Client: The site I am asking about centers on an exposed leucine, set among lysines on a helix of a PBP domain-containing protein from a Spirochaetota bacterium.

The target sequence is MKTIITLLALSLMAPLAAQETDIALIVNKAIAVEKISAQDVRDIFTAKKRSWDDSTAVKIVIQSKNLPSFFEKFLGMSDSSFKKLWLKLTLEGKAKAPTDLTSDTEVLKYVAENSGAIGYVKAAALTDAVKRVSVTE

My starting design, a 63-residue minibinder, is SNMTPEEQREALQEDIRELTSVLAQYIEKLANTSDGEDKRDYTQNIGDAKEQLVIAKTQLAAL

A model of the two together, with the target as the first chain:
């Protein structure tokens, strides 16, 4: 009797991908970073920090359509404010626009294949091809 | 710390003016390049600027 109730509870606790409640920040495995401050995340994604400590260029990948909640949660910016900032930066020739991809699979491939790459995916989609970094406050 | 409605309207109107200028400049850049990567990038930037214009105009109309 008790085992049936436990199995039902476990099936109801399985997260649905559509909830987007847990986003993982990921980097190329060659980047010697395990933890990154919330301020550094903002500085990276707004082009204020454009190199890693070893001078490797930061390569930003985003999922503006698939994971729009990233901008508010990690950057404190609306999607529109982020895109407007980058349209101006790229027009002025100050930085290369982030690569904008449409799936976790595409982002995982990009980050695995590009040194200096940083992006994000749903935590449920993580693979060993990339390295997850912790955000510190 | 939040903007007043008048400040919000003025900010959106300025955003629309700026995005219109950005769009025109990317259209000019696209017309003046023969580089395939630049053509792809400027075409994407044009699409993104148009999308942001729709968003800003919709937000302004909702005020």

How do the two meet?

Consultant: All the structures and binding outcomes here come from computation, and none from measurement. That leucine is the target's Leu87, which forms a nonpolar patch with Leu91. From binder helix 1, Tyr26 rests on both leucines and hydrogen-bonds to their backbone and to target Thr90. The binder's Val22, Gln25 and Lys29 also cover Leu91, and its Asp15 forms a salt bridge with target Lys84. From helix 2, Ala49 meets target Leu87, while Gln52 lies against target Ser80 and Lys83.

Client: What happens with p.Asp15Glu and p.Gln52Lys in the binder?

Consultant: The pair is computed to be strongly unfavorable. Asp15 has its salt bridge and Gln52 a hydrogen bond to target Ser80, but the variant cannot be placed reliably at all. A new lysine near target Lys83 may be repelled, though the longer acid at position 15 could also contribute.

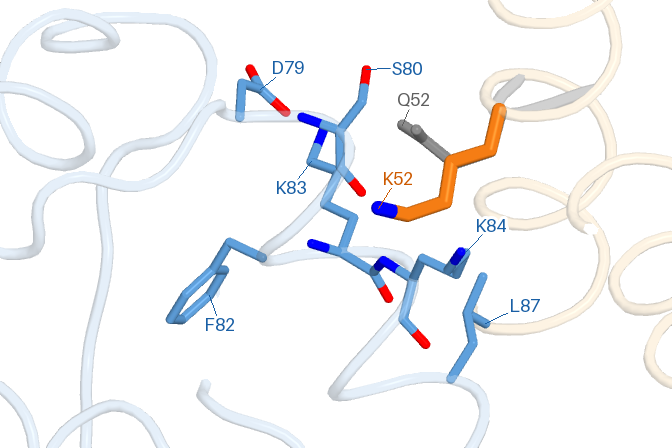
Binder p.Gln52Lys, laid onto the earlier pose near target Ser80, Lys83 and Lys84, with the old side chain gray, the new one orange and target residues blue. These views use one predicted model apiece and draw its polar contacts as dashes; the discussion ignores those that don't recur across predictions.

Client: And p.Glu51Tyr, on helix 2?

Consultant: It is computed to be unfavorable. Neither side chain holds a lasting contact with the target. Nearby, binder Ala49 loses target Leu87, and binder Gln52 shifts from target Lys83 to Lys84, so the cost may be indirect.

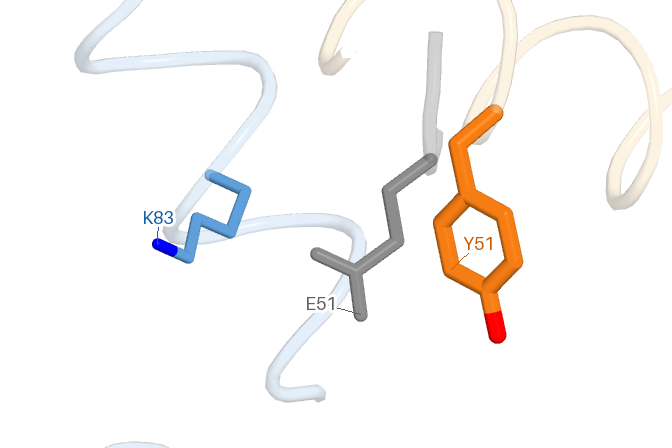
Binder p.Glu51Tyr beside target Lys83.

Client: How about p.Asp15Gln with p.Tyr26Thr?

Consultant: This variant is computed to be highly unfavorable, and its binding mode is uncertain. Glutamine lacks the charge that pairs with target Lys84, and threonine is probably too short to span target Leu87, Thr90 and Leu91 as tyrosine does. Either loss could be responsible.

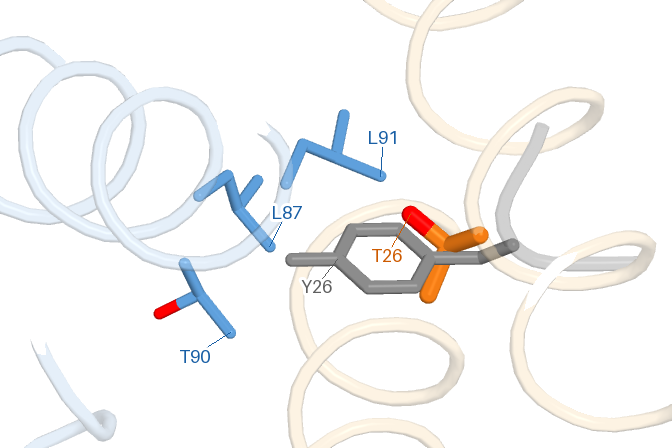
Binder p.Tyr26Thr with target Leu87, Thr90 and Leu91.

Client: What does p.Glu18Lys do on helix 1?

Consultant: The charge reversal is computed to be unfavorable. Glu18 only grazes target Lys84, and the lysine finds no regular partner. Although binder Asn45 and Gln52 gain some packing, positive charge is plausibly unwelcome near target Lys84 and Lys88.

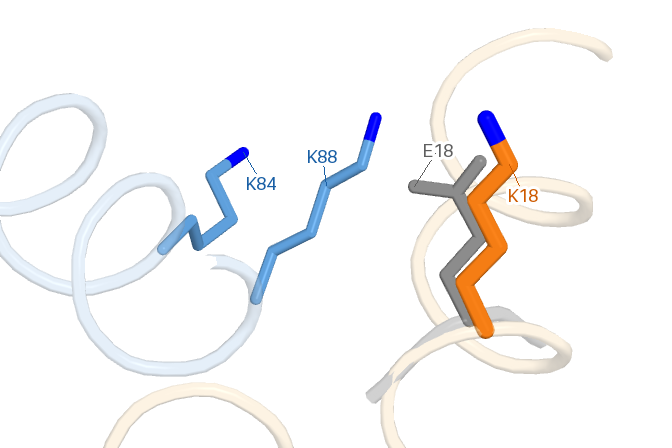
Binder p.Glu18Lys near target Lys84 and Lys88.

Client: What about p.Gln52Glu together with p.Ile55Lys?

Consultant: These are computed to be favorable, and the variant replaces the starting sequence as the working design. Glu52 keeps the glutamine's contacts with target Ser80 and Lys83. Where Ile55 merely brushes Ser80, Lys55 forms a salt bridge with target Asp79, despite sitting near the like charge of Lys83. Binder Asn45 also settles against target Leu87. Better charge matching is a likely reason, but the credit belongs to the pair.

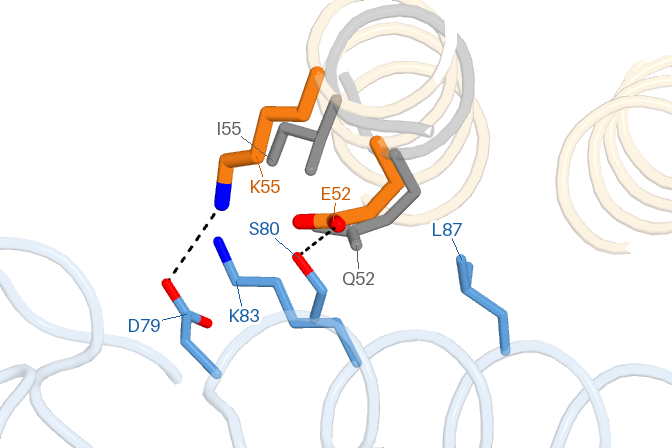
Binder p.Gln52Glu and p.Ile55Lys with target Asp79, Ser80 and Lys83.

Client: On that background, how do p.Arg40Lys and p.Ala49Asn fare?

Consultant: They are computed to be neutral and are not kept. Position 40 has no persistent target contact with either residue. Asn49 sits more fully on target Leu87 than alanine does, and binder Val22 gains that leucine while binder Asp48 loses it, so the changes may cancel.

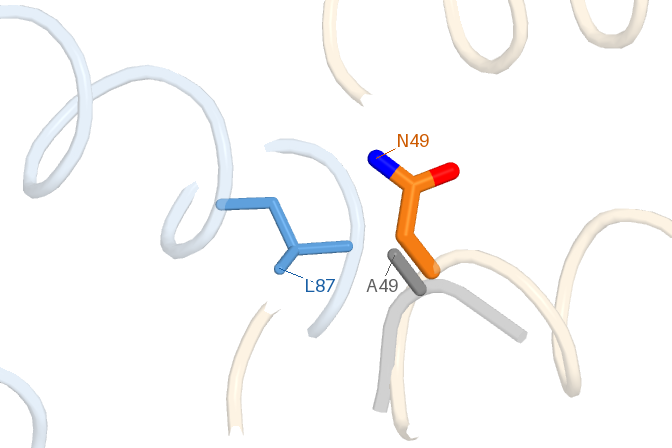
Binder p.Ala49Asn beside target Leu87.

Client: And p.Ala49Leu with p.Lys55Arg?

Consultant: That combination is computed to be strongly unfavorable. Leu49 makes fuller contact with target Leu87, and Arg55 preserves the salt bridge to target Asp79, so the contacts do not explain the drop.

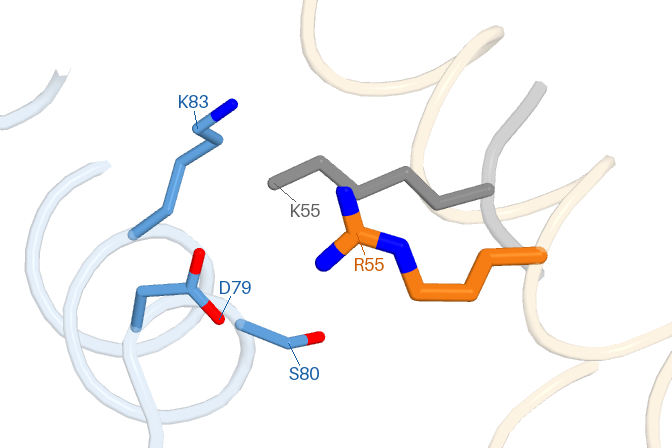
Binder p.Lys55Arg with target Asp79, Ser80 and Lys83.

Client: What does p.Tyr26Ile do alone?

Consultant: Isoleucine there is computed to be unfavorable. It only skims target Leu87 and Leu91, and its side chain cannot make the tyrosine's hydrogen bonds. Binder Asn45 picks up a bond to target Thr90, apparently too little to compensate. Nonpolar character alone seems insufficient at position 26.

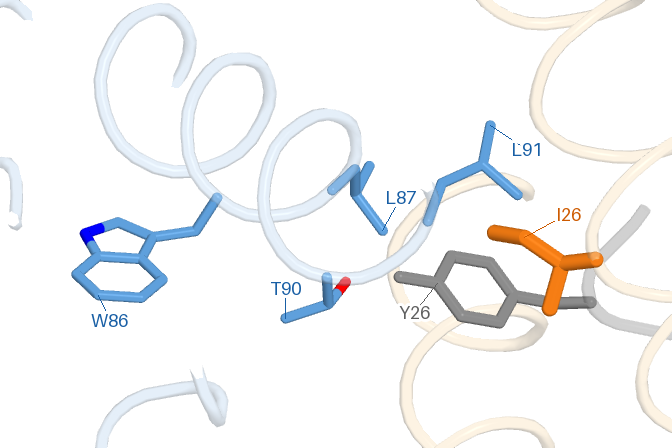
Binder p.Tyr26Ile with target Trp86, Leu87, Thr90 and Leu91.

Client: How about p.Glu37Asp and p.Asp48Arg, both on helix 2?

Consultant: Together they are computed to be favorable, and both enter the working design. The contacts give no clear reason. Shortening residue 37 loses a salt bridge with target Lys96, and Arg48 only brushes target Leu87 and Ala97, whereas Asp48 rests on Leu87. A new hydrogen bond from binder Asn45 to target Thr90 may help, as might removing an acid from the leucine's surface.

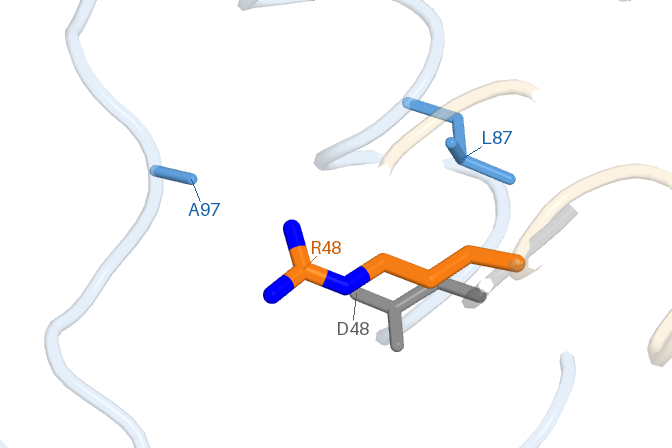
Binder p.Asp48Arg near target Leu87 and Ala97.

Client: What if p.Glu52Gln and p.Lys55Ile restore those two starting residues?

Consultant: The reversal is computed to be unfavorable. Gln52 retains the contacts with target Ser80 and Lys83 and removes an acid from beside target Asp79, but Ile55 gives up the salt bridge to that aspartate. This suggests the bridge matters, although the two positions again change together.

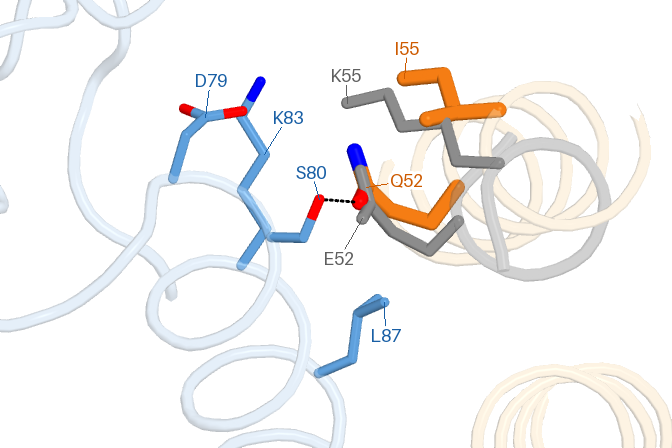
Binder p.Glu52Gln and p.Lys55Ile with target Asp79, Ser80 and Lys83.

Client: And p.Glu18Lys combined with p.Leu19Asn?

Consultant: The effect is computed to be very unfavorable, with no dependable bound arrangement. In the working design, Glu18 pairs with target Lys84 and Lys88, while Leu19 leans on Lys84. The variant reverses that charge and makes the neighbor polar, and both changes could unsettle helix 1 on the target.

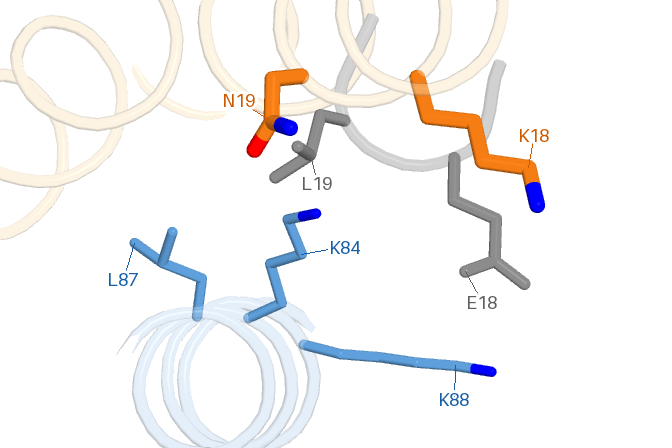
Binder p.Glu18Lys and p.Leu19Asn with target Lys84, Leu87 and Lys88.

Client: What about p.Glu52Arg by itself?

Consultant: It is computed to be strongly unfavorable. The glutamate's contacts with target Ser80 and Lys83 disappear, and the binder docks differently, with Arg52 hydrogen-bonding to the backbone of target Leu91. A long, positive side chain probably fits poorly beside Lys83, which is consistent with the earlier variant carrying Lys52.

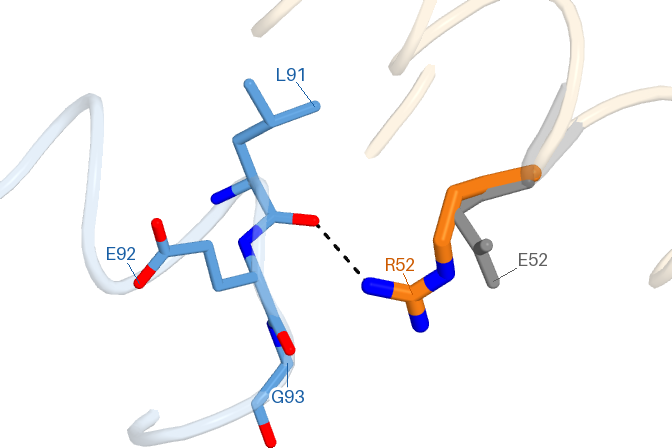
Binder p.Glu52Arg near target Leu91, Glu92 and Gly93, with the old binder laid onto the new pose.

Client: How do p.Tyr26Leu and p.Ala49Ile do?

Consultant: This pair is computed to be highly unfavorable, and no trustworthy complex emerges. Leucine lacks the ring and hydroxyl that Tyr26 presents to target Leu87, Thr90 and Leu91. Branched isoleucine may also crowd the spot where Ala49 meets Leu87, but the effects cannot be separated.

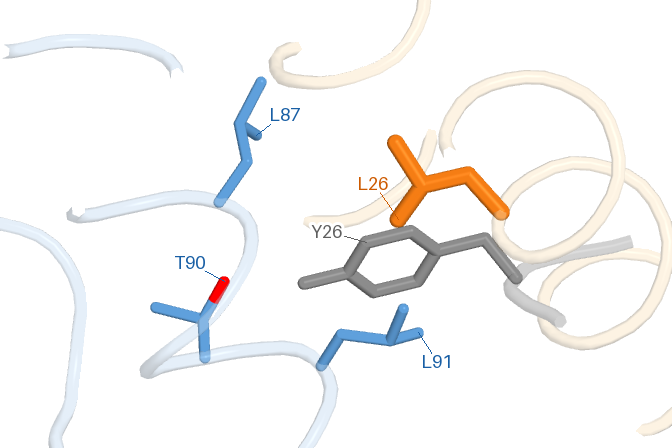
Binder p.Tyr26Leu with target Leu87, Thr90 and Leu91.

Client: What happens with p.Arg48Trp?

Consultant: Tryptophan is computed to be favorable and joins the working design. In place of arginine's glancing contacts, it lies against target Ile62, Lys83, Leu87, Pro98 and Asp100, and hydrogen-bonds to Asp100. Its broad ring, which carries a hydrogen-bond donor, seems to suit the space between the target's helix and loops. Binder Asp41 also gains a salt bridge with target Lys96, and binder Gln44 bonds to the backbone of target Pro98. In exchange, target Lys84 loses its bridge to binder Glu18, and target Thr90 trades hydrogen bonds from binder Tyr26 and Asn45 for packing against the tyrosine.

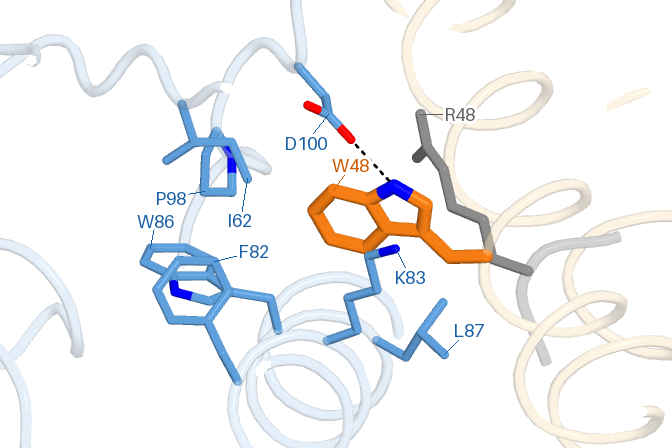
Binder p.Arg48Trp among target Ile62, Lys83, Leu87, Pro98 and Asp100.

Client: And p.Leu19Val with p.Gln44Arg?

Consultant: These substitutions are computed to be unfavorable. Valine still touches target Lys84. Arg44 keeps the bond to target Pro98 but drops glutamine's contacts with target Asp100, while binder Trp48 loses its Pro98 packing and Asp100 hydrogen bond. A looser fit on that loop may be the cause, though the smaller valine could contribute.

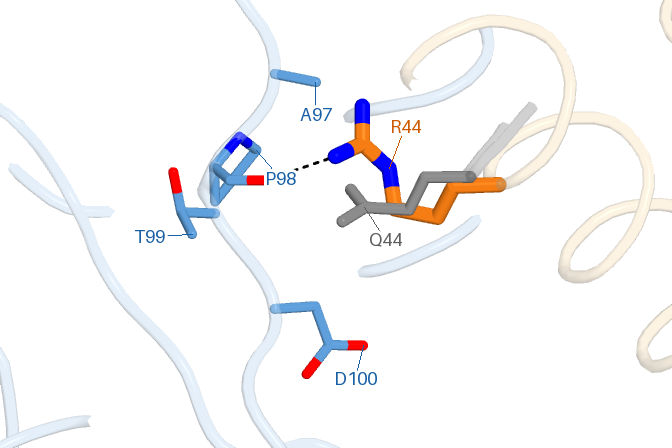
Binder p.Gln44Arg along target Ala97, Pro98, Thr99 and Asp100.

Client: What does p.Asp41Asn do?

Consultant: It is computed to be about neutral, so Asp41 stays. The salt bridge with target Lys96 gives way to a hydrogen bond with the backbone of target Ala97, and binder Trp48 shifts from target Pro98 to Ala97. It looks like an even trade.

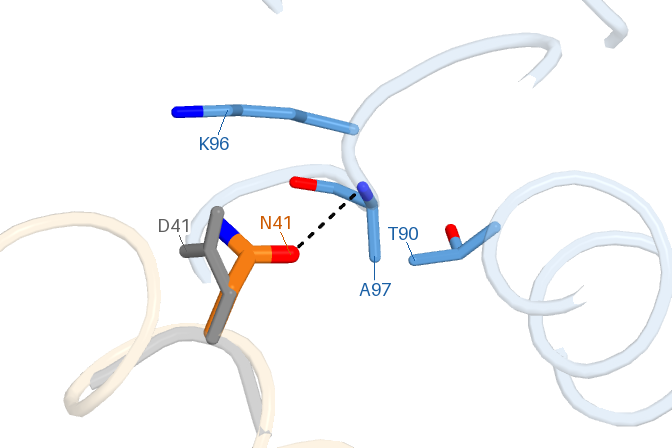
Binder p.Asp41Asn with target Thr90, Lys96 and Ala97.

Client: How about p.Ala49Asn on its own?

Consultant: The change is computed to be neutral, and alanine is retained. Either residue rests on target Leu87, although with asparagine the binder's Val22 and Trp48 lose touch with that leucine, at no evident net cost.

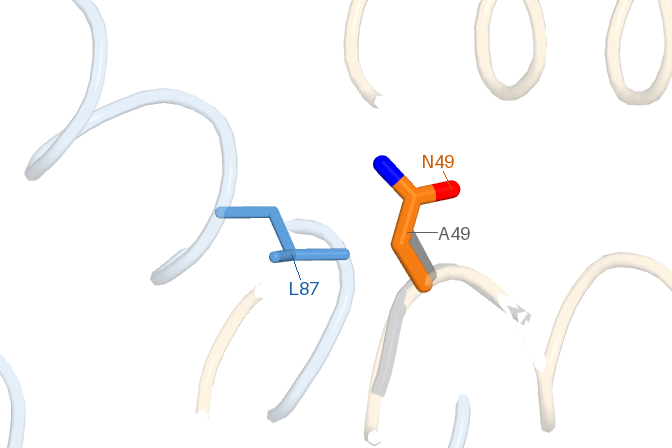
Binder p.Ala49Asn next to target Leu87.

Client: And p.Trp48Tyr with p.Glu52Tyr?

Consultant: The two tyrosines are computed to be strongly unfavorable. Tyr48 keeps target Lys83, Leu87 and the bond to Asp100, but no longer reaches Ile62 or Pro98, and binder Gln44 lets go of Asp100. Tyr52 spreads over target Asp79, Ser80 and Lys83, moving its hydrogen bond from Ser80 to Asp79. The smaller ring at 48, the bulk at 52, or both may be responsible.

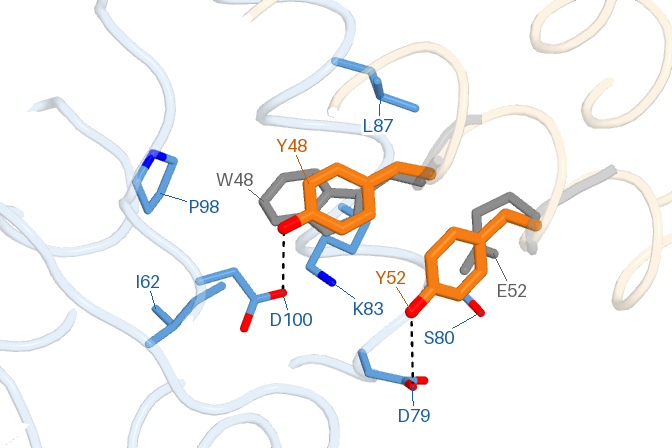
Binder p.Trp48Tyr and p.Glu52Tyr with target Ile62, Asp79, Ser80, Lys83, Leu87, Pro98 and Asp100.

Client: Which design comes out best overall?

Consultant: It is the working design carrying p.Glu37Asp, p.Asp48Trp, p.Gln52Glu and p.Ile55Lys relative to the start. It is computed to be far more favorable than the starting design, with a confidently predicted interface.

Its sequence is SNMTPEEQREALQEDIRELTSVLAQYIEKLANTSDGDDKRDYTQNIGWAKEELVKAKTQLAAL

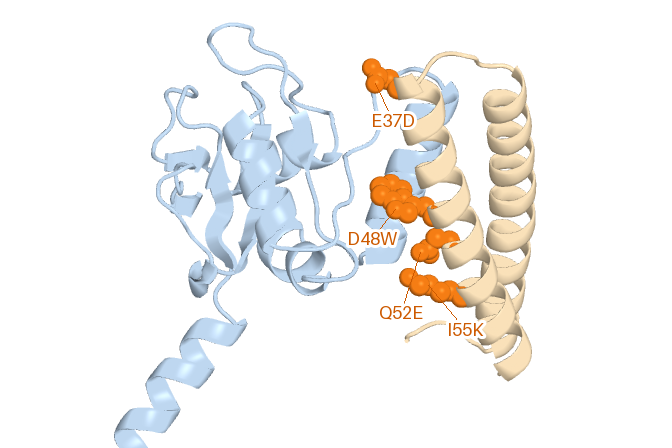
The whole final complex, with the target pale blue, the binder pale orange and side chains that differ from the start as orange spheres.

Client: So what does this target want from a binder?

Consultant: The predictions favor two aromatic anchors around target Leu87. Binder Tyr26 covers the leucine patch and bonds to its backbone, supported by Val22, Gln25 and Lys29. Binder Trp48 reaches from the target's helix to its loops, with Gln44 bonding alongside it.

Around that core, they favor matched charges. On the binder, that means acids at 15 and 18 near the target's lysines, and Glu52 with Lys55 facing target Ser80 and Asp79. Binder Glu51, initially without a partner, ends up bridging target Lys65 and Lys83. There is some freedom at binder position 41, which accepts aspartate or asparagine, and at 49, which accepts alanine or asparagine.

The predictions argue against positive charge at binder positions 18 and 52, tyrosine at 51, and smaller nonaromatic replacements for Tyr26. Leucine or isoleucine at 49, arginine at 44 or 55, and tyrosine at 48 or 52 also deserve caution, although that evidence comes only from paired substitutions.